Reading a minibinder interface on a DUF416 protein

One helical leucine of the target, a DUF416 domain-containing protein from Bacterioplanes sanyensis, meets our 75-residue starting binder in two ways: through a backbone hydrogen bond and through nonpolar packing. All structures and effects on binding here are a model's predictions, not measurements.

Target sequence: MTDRYTIAAQAFSIAWLCQPHLHMLAEHRQLDIQPYTKLLNKTQSWLQGELKSGTNLQRFFEAFADWREQLTFEDTLADSIADLSNAALFCATEACLAEANEEEWQLLCQFLQQLQHTEGLDGSGLEQYWQELTQELLATLPEQVQRPLPKDFFLTLRQQPITPFGVDLQD

Starting binder: MRLRQWFLFVSPDTPTTRERREIGGRTYELDAYTEKVDNDDGTTTITYDVRLYEVDADGNRSEAYPPFTVIWRKR

Predicted structure:
């Protein structure tokens, strides 16, 4: 029932906010995450209406997907959050390029919900914070979401002080 | 990365962890006690009790961050 660009917007917001987790993983594992960051920026440009070429976005998506398939995650909380972030970027970009994969979106939502039962990361209240932010982001969007997404969506997203898991977004 | 977030990389299968790391020319140690409980619904609850210390040149430890507990429900 959720339309294509509503899925794209929500999944993109997860991928955008969770960037610090990818950077932490990159530093800890000496991992190149350029395929993630390049695609994230191109998907943002697409959603803003600035990138016109679906073929260009598709190339970055394919490079990201190939890189993602070669990753080996360890069994740590950091790796689980990074895995979620990769799934969110994949889901968002797939919804931008083609039909939204509603089954994958539902699995991603379940994965996020399960990880949000992690207590103590930055005190209690992360689930409440995320619920409130989600409502705020959706309130920036029209009933039928199309690209370009409204500027208020991106402004709201960029003003957040923490990730969904309590990592500080400010230096 | 904030110092307290170092535990995100602790293995959930390791009941006792002590790691040392140099950050910005200063020496820190992480002690983590980990407990796993398998739940009836097939998930696993992992509890981390975390202590973070700064280590001086003589090897003396002082508290770098207040002790804290994290509870992760892993599918």
């Amino acid at each position: 029932m959720t339309d294509r660009y509503t899925i794209a917007a929500q999944a993109f917001s997860i991928a955008w906010l969770c960037q610090p987790h990818l950077h932490m993983l990159a530093e800890h594992r000496q991992l190149d995450i350029q395929p993630y960051t390049k695609l994230l920026n191109k998907t943002q440009s697409w959603l803003q209406g600035e990138l016109k070429s679906g073929t260009n976005l598709q190339r970055f998506f394919e490079a990201f997907a190939d890189w993602r398939e070669q990753l080996t995650f360890e069994d740590t909380l950091a790796d689980s959050i990074a895995d979620l972030s990769n799934a969110a970027l994949f889901c968002a970009t797939e919804a931008c390029l083609a039909e939204a994969n509603e089954e994958e979106w539902q699995l991603l939502c379940q994965f996020l919900q399960q990880l949000q039962h992690t207590e103590g990361l930055d005190g209690s209240g992360l689930e409440q914070y995320w619920q409130e932010l989600t409502q705020e982001l959706l309130a920036t969007l029209p009933e039928q979401v199309q690209r370009p997404l409204p500027k208020d969506f991106f402004l709201t997203l960029r003003q957040q002080p923490i990730t969904p898991f309590g990592v500080d977004l400010q230096d | 990365m904030r110092l307290r977030q170092w535990f995100l990389f602790v293995s959930p299968d390791t009941p006792t962890t002590r790691e040392r790391r140099e950050i910005g020319g200063r020496t820190y140690e992480l002690d983590a006690y980990t407990e796993k409980v398998d739940n009836d619904d097939g998930t696993t609850t992992i509890t981390y009790d975390v202590r973070l210390y700064e280590v001086d040149a003589d090897g003396n430890r002082s508290e770098a961050y207040p002790p804290f507990t994290v509870i992760w429900r892993k599918r």

That leucine is Leu77. Each mutant is compared with the reference, the best design so far. Changed residues always belong to the binder, and the partners they touch belong to the target.

What happens if we change valine 10 to leucine, serine 62 to threonine and lysine 74 to arginine? Val10, in a loop, grazes Thr76, Ser62 has no steady partner, and Lys74, on the last strand, forms a salt bridge with Asp75. The mutant outperforms the start in silico and becomes the reference. Arg74 keeps the bridge, Leu10 and Thr62 add no contacts, and the binder's Phe7 now reaches Leu77. That packing may help, but no single change can be credited.

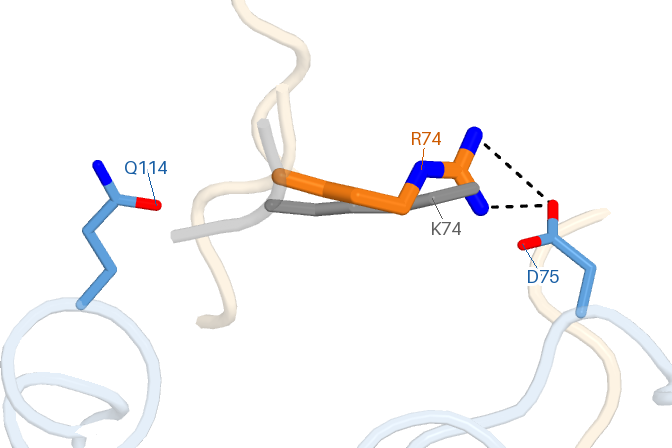
Lysine 74 to arginine beside target Asp75 and Gln114, with the old side chain gray, the new one orange and target residues blue. Each close-up shows one of several predicted models, with close polar atoms joined by dashes; the text counts only contacts that most of the models share.

How does the binder respond to leucine 8 to valine, phenylalanine 9 to glutamate and aspartate 13 to asparagine? In the binder's helix, Leu8 rests against Leu77 and Ala78 and bonds to their backbone, while Phe9 lies against Met24, Leu25, His28 and Ala78. Asp13 sits near the similarly charged Asp75. Predicted affinity decreases sharply, and the model cannot place the binder reliably. Putting a charge on Phe9's largely nonpolar patch plausibly outweighs any relief of repulsion.

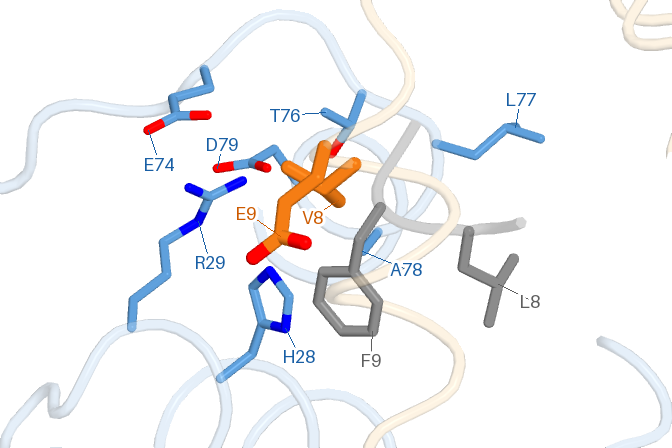
Leucine 8 to valine and phenylalanine 9 to glutamate, overlaid on the earlier pose near target His28, Leu77 and Ala78.

What about leucine 10 to valine, arginine 21 to alanine and isoleucine 71 to valine? Leu10 brushes Thr76, Arg21 brushes His28, and Ile71 meets Glu119 through both packing and a backbone hydrogen bond. This mutant underperforms in silico. Val71 keeps the bond but loses the packing, and Ala21 has no steady partner. The binder's Leu8 gains a bond to Thr76 and its Trp72 reaches Ser80, but these apparently do not make up for the shorter side chains.

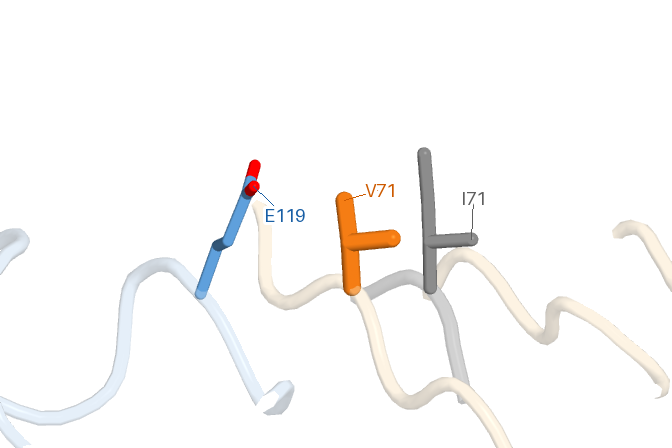
Isoleucine 71 to valine beside target Glu119.

What follows from isoleucine 71 to valine, tryptophan 72 to arginine and arginine 74 to serine? These last-strand residues respectively contact Glu119, cover Thr76 and Leu77, and pair with Asp75. The changes are predicted to destabilize the complex severely. No dependable arrangement emerges, perhaps because a broad ring and a salt bridge disappear together.

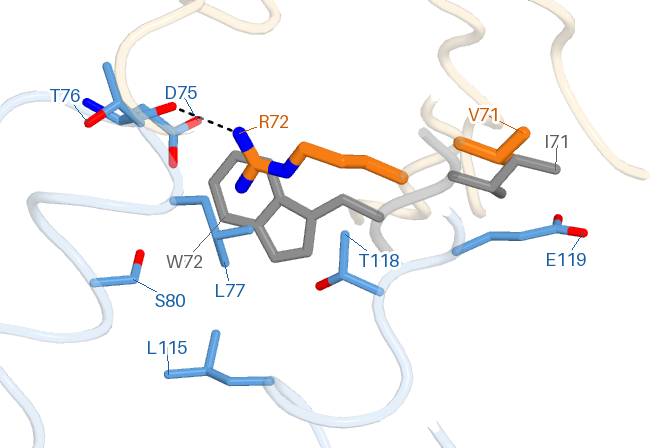
Tryptophan 72 to arginine and isoleucine 71 to valine, with target Thr76, Leu77 and Glu119.

Suppose we change leucine 8 to aspartate, isoleucine 71 to tryptophan and tryptophan 72 to phenylalanine? Leu8 and Trp72 both touch Leu77, and Ile71 lies along Glu119. The mutant underperforms badly in silico, and its position is uncertain. Aspartate would be costly to bury against Leu77 and Ala78, though the strand changes may also contribute.

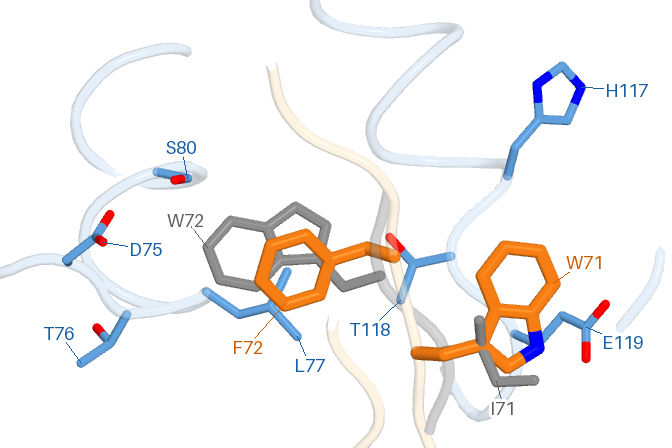
Tryptophan 72 to phenylalanine and isoleucine 71 to tryptophan, overlaid on the earlier pose near target Leu77 and Glu119.

What do phenylalanine 9 to tyrosine, valine 70 to lysine and tryptophan 72 to leucine do? Phe9 occupies the patch around Met24 and Leu25, Val70 skims Leu77 and the loop from Thr118 to Gly120, and Trp72 covers Thr76 and Leu77. Predicted affinity decreases steeply, with no trustworthy docking. An added hydroxyl, an added charge and a lost ring could each disturb nonpolar packing.

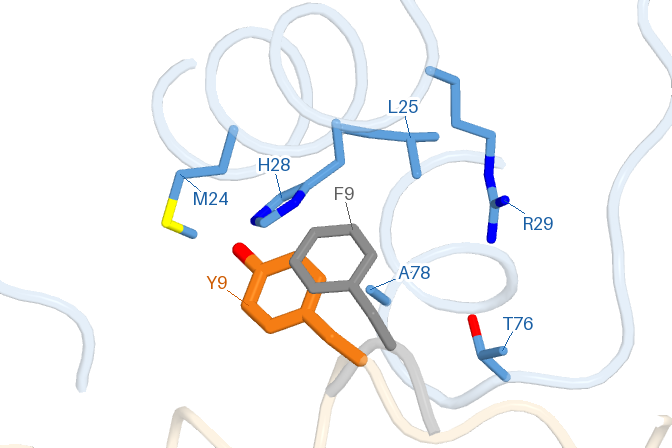
Phenylalanine 9 to tyrosine among target Met24, Leu25, His28 and Ala78.

How do serine 11 to lysine and threonine 16 to isoleucine fare? Ser11, in the loop after the helix, just reaches Thr76, while Thr16, on the first strand, has no lasting contact. The pair is predicted to stabilize the complex, and both changes enter the reference. Lys11 forms a salt bridge with Glu74, although the binder's Leu8 loses packing against Leu77 in this model. Since Ile16 finds no partner, the charge pair is the likelier explanation.

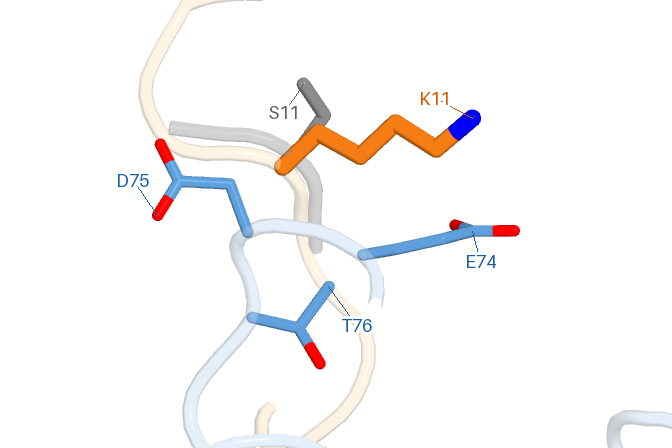
Serine 11 to lysine beside target Glu74, Asp75 and Thr76.

What if we change proline 15 to serine, glutamate 19 to aspartate and arginine 75 to valine? Only the terminal Arg75 touches the target, lightly, at Gln114. Predicted affinity increases, and this mutant becomes the reference. Val75 settles against Gln114, the binder's Arg73 gains a backbone hydrogen bond with that residue, and its Gln5 bonds to Asp122. A compact side chain may let the strand's end sit closer, though Ser15 and Asp19 could act indirectly.

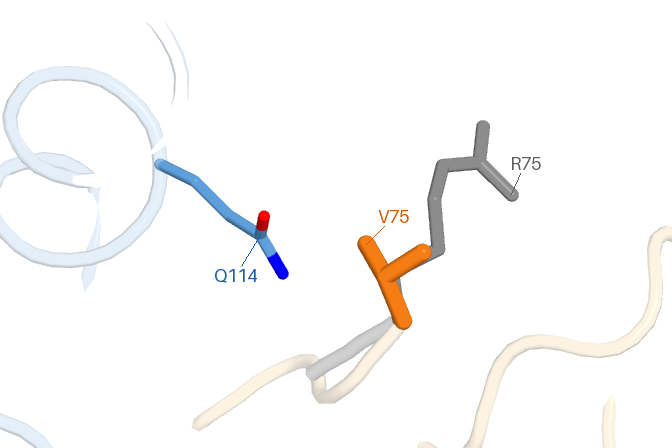
Arginine 75 to valine beside target Gln114.

Where do arginine 4 to tyrosine, glutamine 5 to histidine and tryptophan 72 to tyrosine lead? In the helix, Arg4 bonds to the Gly120 backbone and leans on Asp122, while Gln5 bonds to Asp122 and touches Val167. Trp72 covers Thr76 and Leu77. The mutant heavily underperforms in silico. Tyr4 meets Leu121, His5 meets Met24 and Val167, and Tyr72 meets Leu77 and Leu115. Both helix hydrogen bonds vanish, as do the binder's Arg73 bond and Ile71 packing, suggesting that ring contacts cannot replace this network.

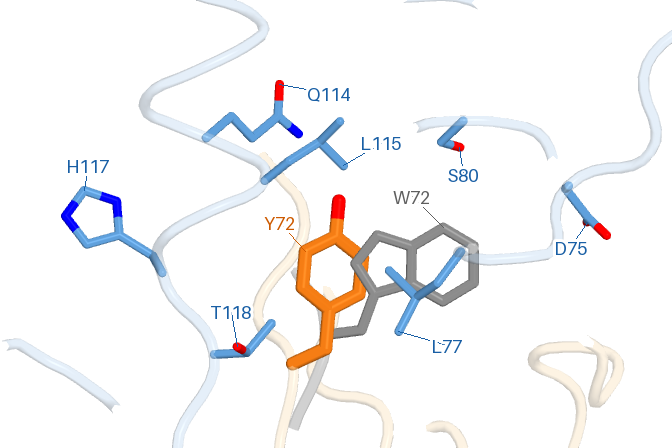
Tryptophan 72 to tyrosine near target Leu77, Ser80 and Leu115.

What is the effect of leucine 8 to valine with tryptophan 72 to leucine? Both old residues contact Leu77, and Leu8 also meets Ala78. Predicted affinity decreases greatly, and the placement becomes unreliable. Both replacements are nonpolar but smaller, so size and shape probably matter here.

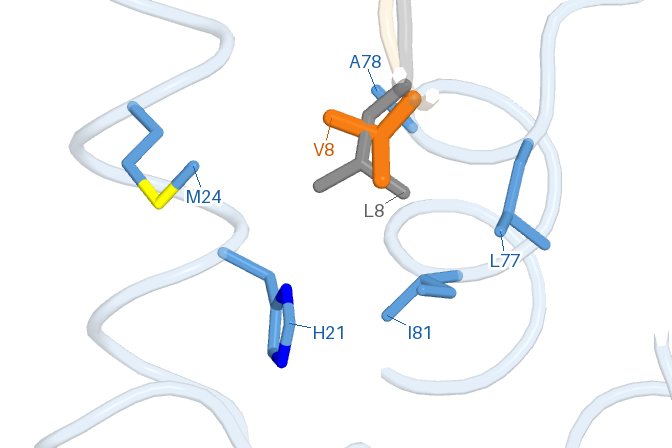
Leucine 8 to valine near target Met24, Leu77 and Ala78.

And leucine 10 to arginine with lysine 11 to glutamate? Leu10 skirts Asp75 and Thr76, while Lys11 pairs with Glu74. These changes are predicted to destabilize the complex strongly, leaving no convincing fit. Glu11 would bring a negative charge to an acidic loop, which Arg10 apparently cannot offset.

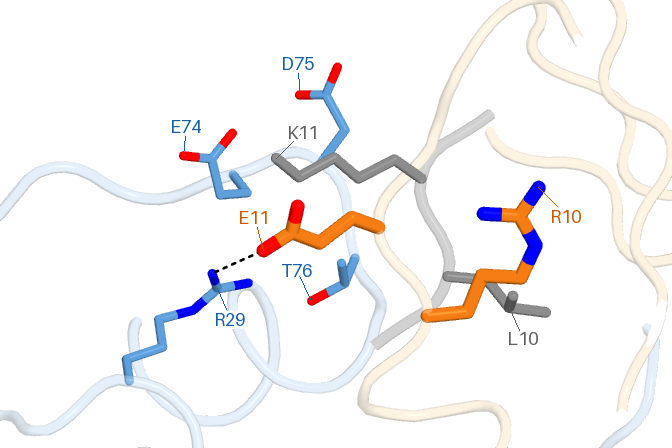
Lysine 11 to glutamate and leucine 10 to arginine beside target Glu74, Asp75 and Thr76.

What comes of arginine 21 to lysine, tyrosine 65 to histidine and valine 70 to alanine? Arg21 now hydrogen-bonds to His28, Tyr65 grazes Asp122 from a loop, and Val70 skims Leu77 and the Gly120 loop. In silico, the mutant underperforms by a wide margin. Ala70 nestles against Gly120, but Lys21 only brushes His28, His65 loses contact, and the binder's Arg4 and Gln5 release Asp122. The lost polar contacts are a plausible cause.

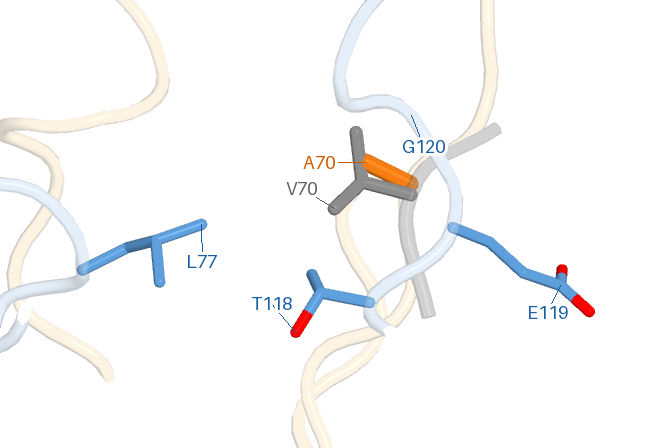
Valine 70 to alanine near target Leu77, Glu119 and Gly120.

How about arginine 4 to proline, glutamine 5 to alanine and arginine 74 to tyrosine? The old residues bond to Gly120, Asp122 and Asp75, respectively. A large decrease in predicted affinity follows. Pro4 hardly reaches Leu121, Ala5 touches Met24, and Tyr74 has no steady partner. The binder's Arg2 gains packing with Asp168 and its Trp72 with Leu115, while its Ile71 loses packing with Glu119. Missing polar bonds probably dominate, and proline may also distort the helix.

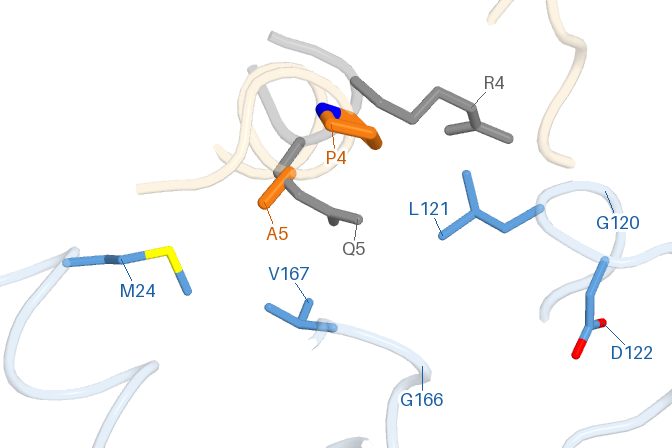
Glutamine 5 to alanine and arginine 4 to proline, with target Met24, Gly120, Asp122 and Val167.

What results from phenylalanine 7 to tryptophan, leucine 10 to lysine and arginine 21 to glutamate? Phe7 lies against Leu77 and Leu121, Leu10 borders Asp75 and Thr76, and Arg21 bonds to His28. The mutant is predicted to destabilize the complex greatly, and the model settles on no reliable orientation. The larger ring may crowd the leucines, and glutamate cannot donate a hydrogen bond as arginine does.

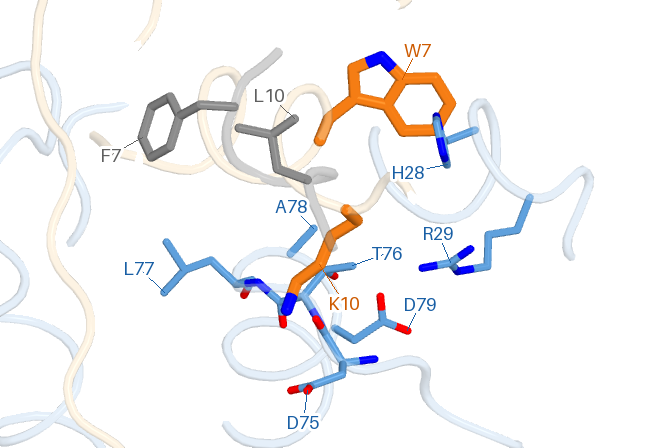
Phenylalanine 7 to tryptophan and leucine 10 to lysine, overlaid on the earlier pose near target Asp75, Thr76 and Leu77.

What happens with arginine 4 to lysine, leucine 10 to phenylalanine and valine 70 to threonine? Arg4 engages Gly120 and Asp122, while Leu10 and Val70 touch the target only lightly. Predicted affinity decreases drastically, and the binding geometry is unresolved. Lysine keeps the charge but may not reproduce arginine's bonding, although the contacts do not identify a cause.

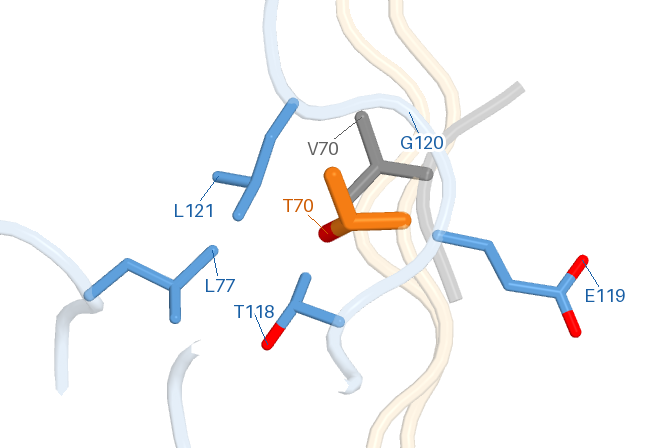
Valine 70 to threonine, overlaid on the earlier pose near target Leu77, Thr118 and Gly120.

The best design carries Leu10, Lys11, Ser15, Ile16, Asp19, Thr62, Arg74 and Val75. It far outperforms the start in silico, with a confidently modelled interface.

Final binder: MRLRQWFLFLKPDTSITRDRREIGGRTYELDAYTEKVDNDDGTTTITYDVRLYEVDADGNRTEAYPPFTVIWRRV

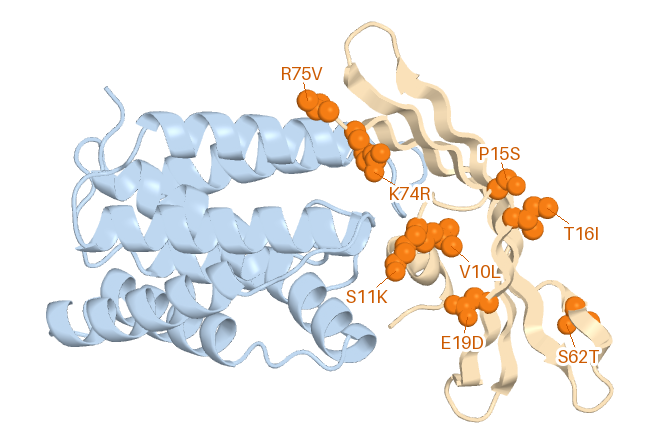
The final complex, with the target pale blue, the binder pale orange and side chains that differ from the start as orange spheres.

Because changes always come in groups, advice on any one position is an inference. The predictions favor a nonpolar core of binder Phe7, Leu8 and Trp72 around target Leu77, with binder Phe9 against target Met24, Leu25, His28 and Ala78. Backbone bonds from binder Leu8, Ile71 and Arg73 appear to align the partners.

Around that core, they favor positive binder residues, Lys11 and Arg74, facing target Glu74 and Asp75. They also favor binder Arg4, Gln5 and Arg21 bonding to target Gly120, Asp122 and His28, and a compact Val75 against target Gln114. They disfavor shrinking or charging the core, facing the acidic loop with another acid, and trading hydrogen bonds for packing alone.